# Side-chain swaps in a nanobody designed against a primase C-terminal domain

Our target was a primase C-terminal domain-containing protein from Bifidobacterium longum.

Target sequence: SWTRTKRAREVGVGRNCTLFDEARTLAYREVRRLPDRTPASSALLREYVRRTCHEINASFPDPLPVREVNDTAKSIHKWITTRSR

Starting nanobody, numbered sequentially rather than by an antibody scheme: QVQLQESGGGLVQAGGSLRLSCAASGNIFRILLMGWYRQAPGKERELVAGITNVDAIGYADSVKGRFTISRDNAKNTVYLQMNSLKPEDTAVYYCAVRARLPDDPDNARWYWGQGTQVTVSS

Co-folded model of the target and the binder:
């Protein structure tokens, strides 16, 4: 909901923005150019984004909760798959 | 320059197993993805299995539960264990590597093996 989203933003603004921008940039640059457009390639991209988000999050002095990282990864994957066409 | 050395293809009866290997060599800065694509006559090339530098793995739905991809980072080698093979798995299998080289570290490129025939007889 809007209220829950607002609280998440207030708590993690700097880290969420950094996570989103860094993971999005890496995933878009590295894997959007898979040679095919099959479900296997989409699943690989989705998992790549998720793992990359967790690696970036682990570098923060005070990492975000797992659930927030997974939600960010889902948003990035959706953005890449809807924009990269 | 990246060289890919593929092995493990051939002829096998339905229900049998094969193990594909692909070793990448050369002056490599970073490997981003290793895996296999396959192409059967009259069909487009498709990803069979891939594994990334963060251990993200993807499989084609048609091979899930039967094929297992793995890698050996010390050897820059990727393996595809193919069990319970079906005639529908018959195709040329191409090792695919996405990597960056030291002389162009900002641009990842695709490197492809020559392909190995896998034929599954009924």
């Amino acid at each position: 909901s809007w209220t829950r989203t607002k609280r998440a933003r207030e708590v993690g603004v700097g880290r969420n923005c950094t996570l989103f921008d860094e993971a999005r940039t890496l995933a878009y640059r590295e894997v959007r150019r898979l040679p095919d457009r099959t479900p296997a390639s989409s699943a690989l991209l989705r998992e790549y984004v998720r793992r990359t988000c967790h690696e970036i999050n682990a570098s923060f002095p005070d990492p975000l909760p797992v659930r927030e990282v997974n939600d960010t990864a889902k948003s990035i994957h959706k953005w890449i798959t809807t924009r990269s066409r | 320059q990246v060289q890919l050395q593929e092995s493990g293809g051939g002829l096998v009866q339905a229900g049998g197993s094969l193990r594909l290997s692909c070793a990448a060599s050369g002056n490599i800065f970073r490997i981003l993805l290793m895996g296999w694509y396959r192409q059967a006559p009259g069909k487009e090339r498709e990803l069979v299995a891939g594994i990334t530098n963060v251990d993200a793995i993807g499989y084609a739905d048609s091979v899930k539960g039967r094929f297992t991809i793995s890698r050996d980072n010390a050897k820059n080698t990727v393996y595809l264990q193919m069990n319970s093979l079906k005639p529908e798995d018959t195709a040329v299998y191409y090792c695919a590597v996405r990597a960056r080289l030291p002389d162009d570290p900002d641009n990842a490129r695709w490197y492809w093996g020559q392909g190995t025939q896998v034929t599954v007889s009924s």

Every structure and binding effect you will meet here was predicted by computation, not measured.

## CDR2 and its neighbouring loops

The V54I variant showed sharply reduced predicted binding to the target. The binder's Val54, in CDR2, had rested against Tyr48, Arg51 and Glu55 on a target helix. Isoleucine is only one carbon larger, yet the complex could no longer be placed reliably, which suggested that there was little room to spare. We kept the starting nanobody as the parent sequence, our reference for comparison.

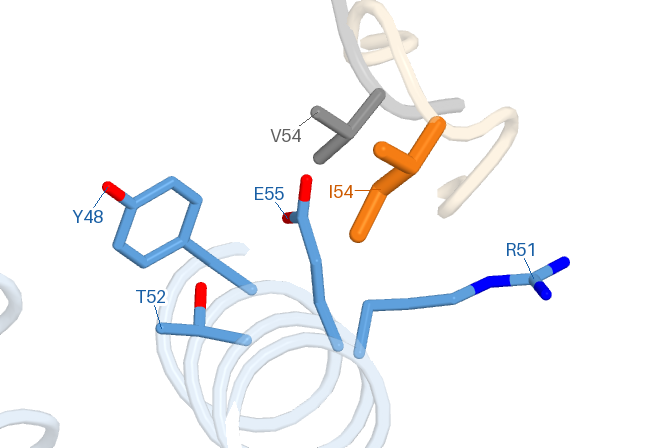
V54I beside target Tyr48, Arg51, Thr52 and Glu55, with the old side chain gray, the new one orange and the target's residues blue. The close-ups each come from a single predicted structure, whose polar contacts are dashed; only those that persist from model to model count as bonds in the text.

Next, the binder was altered by N107D, and its predicted grip stayed about as it was. This CDR3 position made no lasting contact as either asparagine or aspartate, so the added negative charge apparently found no partner. The swap was not kept.

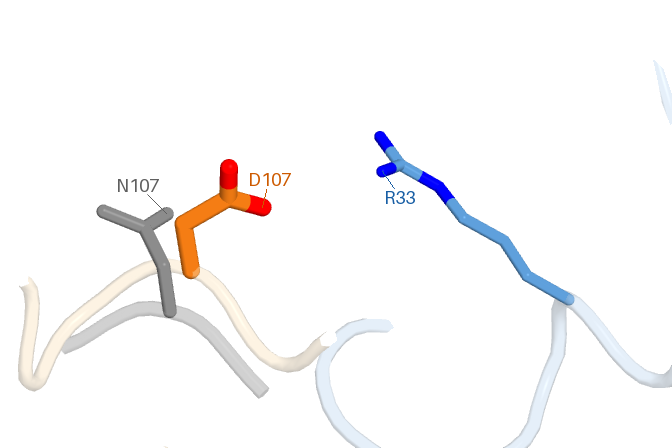
N107D near target Arg33.

We then modeled L33S and G58V together, and they appeared to impair binding severely. In CDR1, Leu33 had lain against the target's Leu44, while Gly58 in CDR2 had just grazed Ala40 and Leu44. The variant had no dependable binding geometry. Serine may have removed a useful hydrophobic contact, or valine may have crowded the helix; this design could not separate the two.

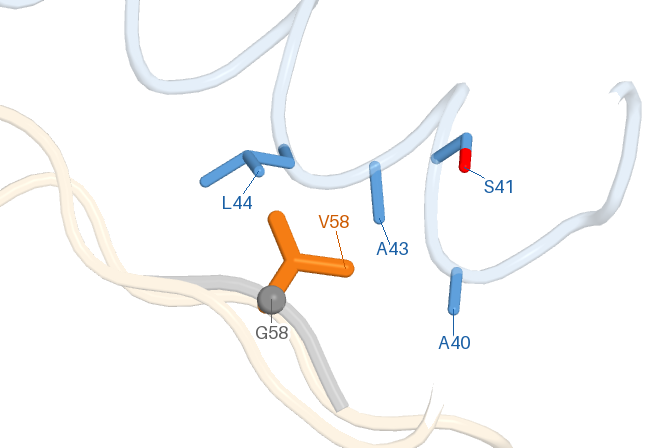
G58V near target Ala40, Ser41, Ala43 and Leu44, with the variant laid onto the parent's pose.

The I57V variant showed essentially unchanged predicted binding. Ile57, in CDR2, only brushed the target's Leu44 and Glu47, and valine did the same. The extra carbon seemed to contribute little, and we stayed with the parent sequence.

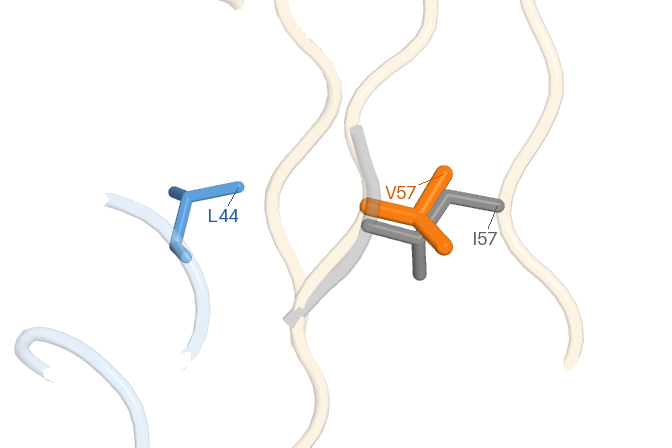
I57V near target Leu44.

With R98Q, the binder's modeled grip was also left much as it was. Arg98, in CDR3, had made a hydrogen bond to the backbone of the target's Glu30, and glutamine preserved it. Elsewhere, the binder's Leu47 lost its backbone hydrogen bond to target Asp36. We could infer that a hydrogen-bond donor mattered more at position 98 than a positive charge, but the swap was not adopted.

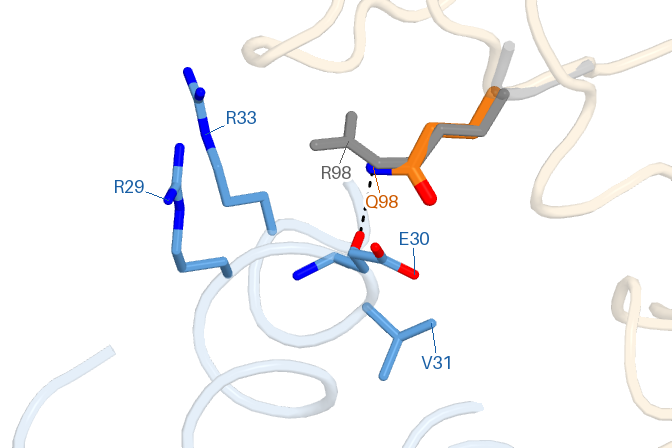
R98Q among target Arg29, Glu30, Val31 and Arg33.

The next design modeled Y59F, which appeared to leave binding unaffected. Tyr59, at the end of CDR2, had only a glancing contact with the target's Ala40, and phenylalanine retained it. The hydroxyl seemed dispensable, though removing it brought no gain, so the parent sequence stood.

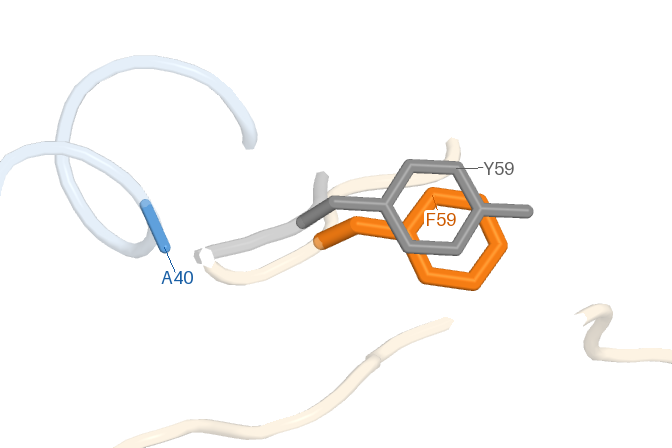
Y59F near target Ala40.

The A56E variant showed greatly reduced predicted binding. Ala56, in CDR2, had nestled against the target's Glu47 and Tyr48, and with glutamate no reliable complex emerged. Think of what that swap asked of the site: a longer side chain in a space filled by a methyl group, and a negative charge beside another. Either could have been responsible.

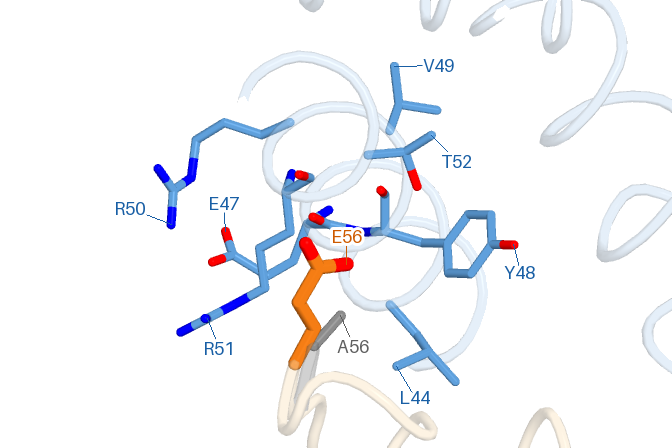
A56E near target Leu44, Glu47, Tyr48 and Arg51, with the variant laid onto the parent's pose.

## The surface around target Glu30 and Tyr48

The binder was then altered by L32S and I57A, and its predicted grip was loosened. Leu32, in CDR1, had leaned on the target's Glu30, while Ile57 lay at the fringe of Leu44 and Glu47. With both shortened, the binder's position became uncertain. Losing nonpolar surface at position 32 was a plausible cause, but the earlier tolerance of valine at 57 did not clear alanine.

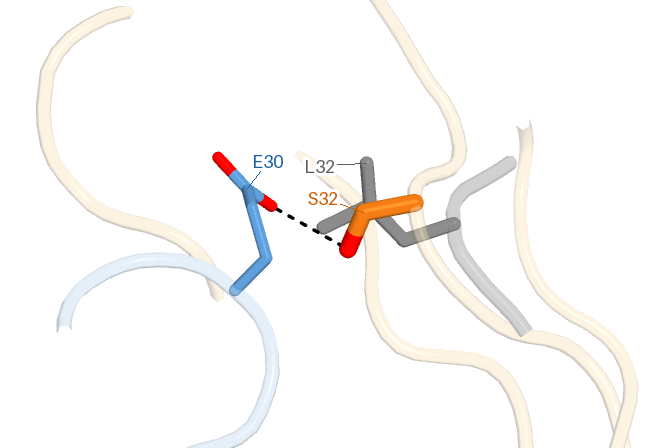
L32S near target Glu30.

When we modeled T52I, it appeared to impair binding heavily. The binder's Thr52, in CDR2, had fitted against Leu44 and Tyr48 of the target. You might expect isoleucine to suit such hydrophobic neighbours, but the variant found no convincing placement. Threonine's compact shape, or its hydroxyl's role within the loop, may have mattered more than added hydrophobicity.

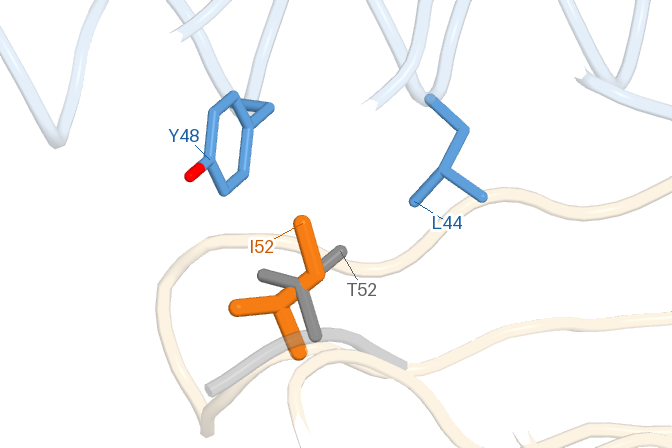
T52I near target Leu44 and Tyr48, with the variant laid onto the parent's pose.

The L32I variant showed improved predicted binding. Where leucine had touched only the target's Glu30, isoleucine reached Tyr48 as well. The two side chains are isomers, so the benefit probably came from shape, with the branch moved closer to the backbone. In CDR3, Arg100 gained a hydrogen bond to the backbone of target Arg29, while Trp110 lost one to the backbone of target Arg33. This design became the parent sequence.

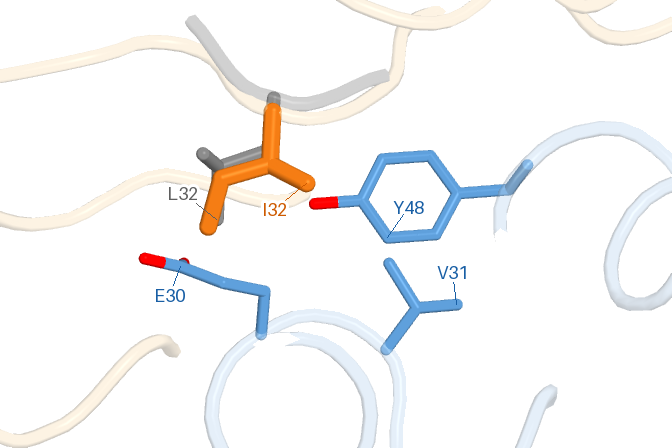
L32I among target Glu30, Val31 and Tyr48.

That new parent was altered by G50N, and its modeled grip was drastically loosened. Gly50, at the start of CDR2, had only skimmed the target's Leu44, and with asparagine the complex was no longer well defined. A glycine with little contact can still matter: having no side chain may have been what let the two surfaces approach.

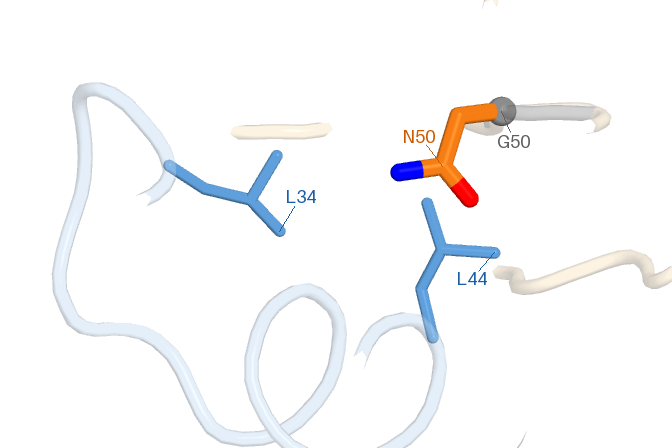
G50N near target Leu34 and Leu44, with the variant laid onto the parent's pose.

We next modeled R30Y with D106G, and the pair appeared to enhance binding. In CDR1, Arg30 had hardly reached the target's Glu30, whereas tyrosine lay against it and formed a hydrogen bond. In CDR3, Asp106 had made a salt bridge with target Arg29, and glycine had no lasting contact. The tyrosine offered the more visible explanation, but glycine might also have freed the loop, and neither was tested alone. Both swaps entered the parent sequence.

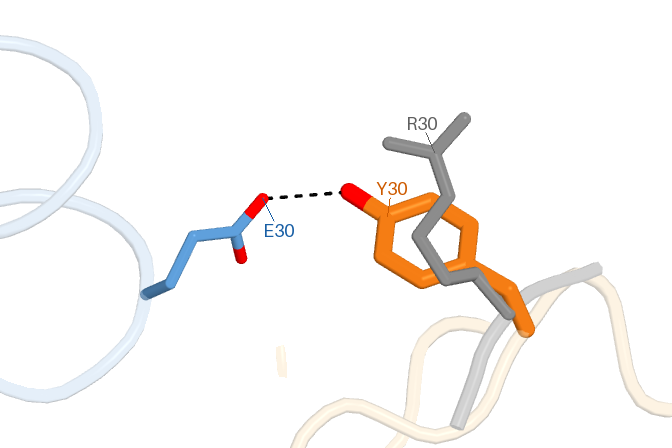
R30Y beside target Glu30.

The variant carrying I32Y and G58Y showed much weaker predicted binding. The binder's Ile32 had been seated against target Glu30, and its Gly58 had lightly touched target Leu44. With aromatic rings at both positions, no trustworthy arrangement was found. Crowding seemed likely, although we could not say at which site.

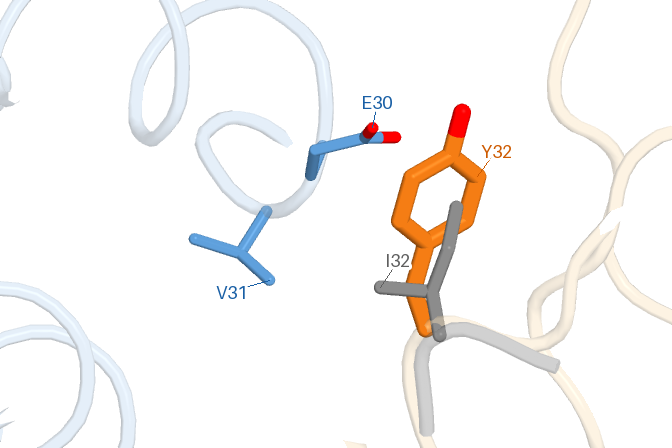
I32Y near target Glu30 and Val31, with the variant laid onto the parent's pose.

The binder was next altered by G58L and R98E, and its predicted grip was severely weakened. The variant had no settled position on the target. Leucine added bulk where Gly58 had skirted target Leu44. Glutamate, unlike arginine or glutamine, could not donate a side-chain hydrogen bond to the backbone of target Glu30, and it brought a like charge near that residue. Either swap might have been enough.

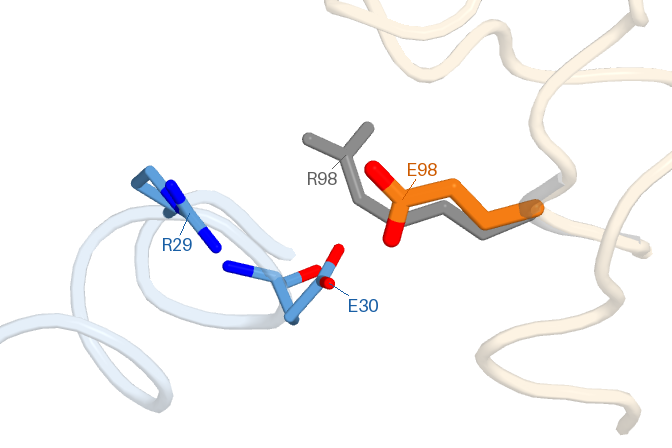
R98E near target Arg29 and Glu30, with the variant laid onto the parent's pose.

## The CDR2 loop and the rim of CDR3

Modeling D55I suggested a large loss of binding. Asp55, in CDR2, had made a backbone hydrogen bond with the target's Arg51 in the starting complex, but in this parent it was only just in contact. So slight a contact did not explain why the isoleucine variant could not be positioned reliably. Perhaps aspartate supported the turn of the loop, or its charge complemented the nearby arginine.

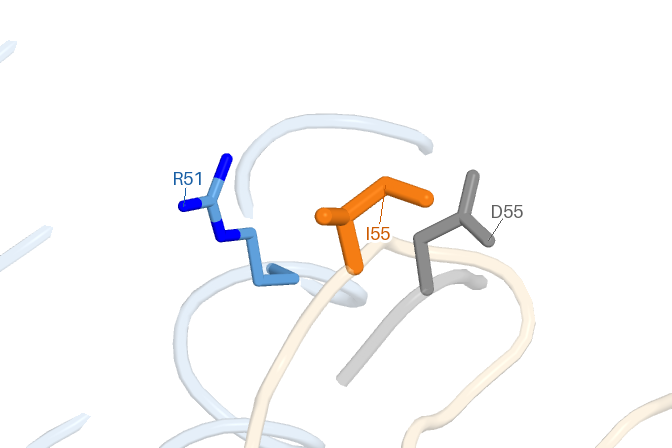
D55I near target Arg51.

The V54I variant, made this time from the updated parent sequence, showed reduced predicted binding. Val54 had contacted the target's Tyr48, Arg51 and Glu55, with a backbone hydrogen bond to Arg51. Isoleucine kept Tyr48 and Arg51 and reached target Thr52, but lost both Glu55 and the hydrogen bond. The setback was milder than before, and again suggested that the larger side chain disturbed a close fit. We kept valine.

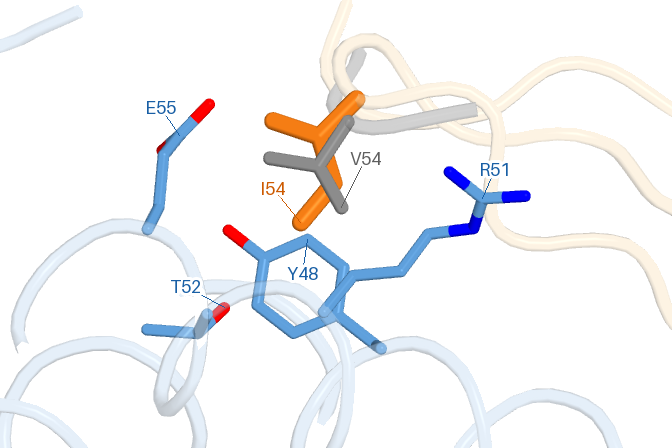
V54I beside target Tyr48, Arg51, Thr52 and Glu55.

The same parent was altered by N107D, and its predicted grip was tightened. Asn107 had still lacked a stable partner, but aspartate now lay against the target's Arg29 and formed a salt bridge with its Arg32. The binder's Ala108 gained a backbone-to-backbone hydrogen bond with Arg29 and a contact with Glu30, and its Arg98 settled against target Val31. Meanwhile, the binder's Arg100 gave up its salt bridge to Glu30.

Remember that this swap had made no real difference in the starting nanobody. The intervening swaps, perhaps especially the neighbouring D106G, may have let CDR3 bring the aspartate up to the target's arginines. We carried N107D into the parent sequence.

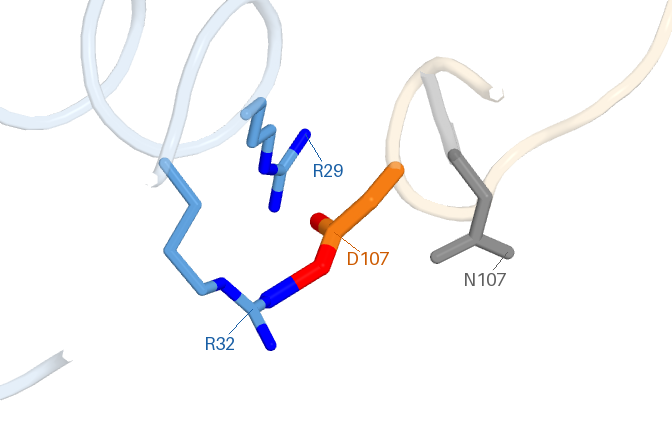
N107D near target Arg29 and Arg32, with the previous binder laid onto the new pose.

We then modeled Y59V, and it appeared to leave binding about the same. Valine, like tyrosine, made only marginal contact with the target's Ala40, while elsewhere the binder's Leu33 regained contact with target Leu44. Taken with Y59F, this suggested that the interface needed neither the hydroxyl nor the ring. The swap was not retained.

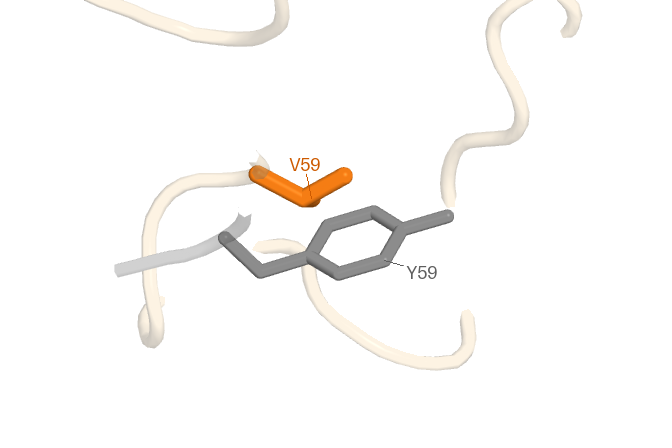
Y59V, with no target residue close enough to be drawn.

The T52P variant showed greatly reduced predicted binding. The binder's Thr52 had rested against target Tyr48, and with proline no credible complex was obtained. Proline constrains the backbone and removes its amide hydrogen. Like isoleucine, it also lacks threonine's hydroxyl, so both results pointed to a need for threonine's particular shape or polarity.

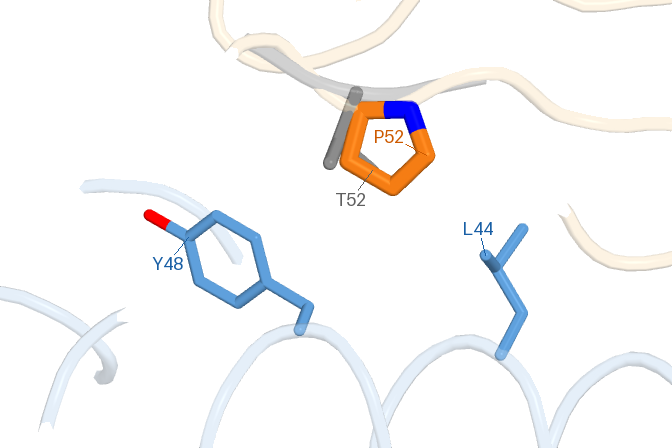
T52P near target Leu44 and Tyr48, with the variant laid onto the parent's pose.

## The whole interface

The best design overall carried R30Y, L32I, D106G and N107D. It was predicted to bind far better than the starting nanobody, and its interface was modeled with confidence.

Final sequence: QVQLQESGGGLVQAGGSLRLSCAASGNIFYIILMGWYRQAPGKERELVAGITNVDAIGYADSVKGRFTISRDNAKNTVYLQMNSLKPEDTAVYYCAVRARLPDDPGDARWYWGQGTQVTVSS

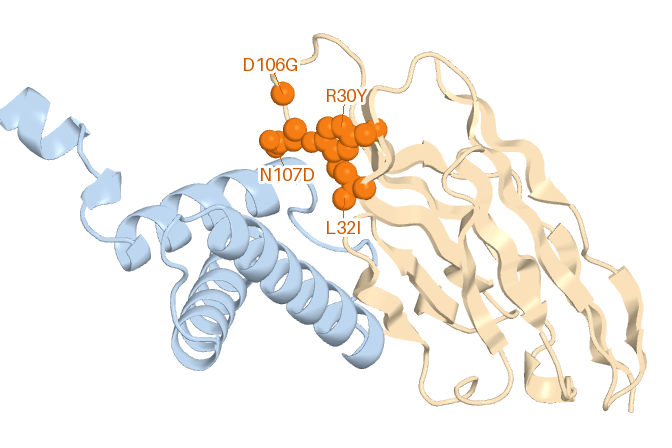
The final complex, with the target pale blue, the binder pale orange and the side chains that differ from the start shown as orange spheres.

So what did this target want from a binder? Around its Glu30, the predictions favored a medium-sized, branched hydrophobic residue at binder position 32, with isoleucine reaching across to target Tyr48. They also favored tyrosine at 30, introduced together with glycine at 106, and were consistent with a hydrogen-bond donor at 98, either arginine or glutamine. Near the target's Arg29 and Arg32, they favored aspartate at 107, supported by the backbone of the binder's Ala108, but only once the earlier swaps were in place.

Along the target helix bearing Leu44, Glu47, Tyr48 and Arg51, the predictions favored the compact residues already in CDR2: Gly50, Thr52, Val54, Asp55 and Ala56. Every replacement tried at those positions lowered predicted binding. Positions 57 and 59 were more forgiving, accepting valine at either and phenylalanine at 59.

The binder's Tyr37, Trp110 and Trp112 covered the target's Leu34–Asp36 loop, and its Leu47 reached Asp36, Ala40 and Ser41. These largely aromatic and hydrophobic contacts were present at both start and finish, although no swap tested them.

Above all, the predictions argued against adding bulk to the close-fitting part of CDR2, placing an acid beside target Glu47, or putting proline at binder position 52. Enlarging Gly58, reversing the charge at 98, putting serine or tyrosine at 32, and putting serine at 33 were all suspect, though each was seen only in combination. The predictions favored preserving the snug fit against the helix while refining shape and charge around the target's Arg29, Glu30 and Arg32.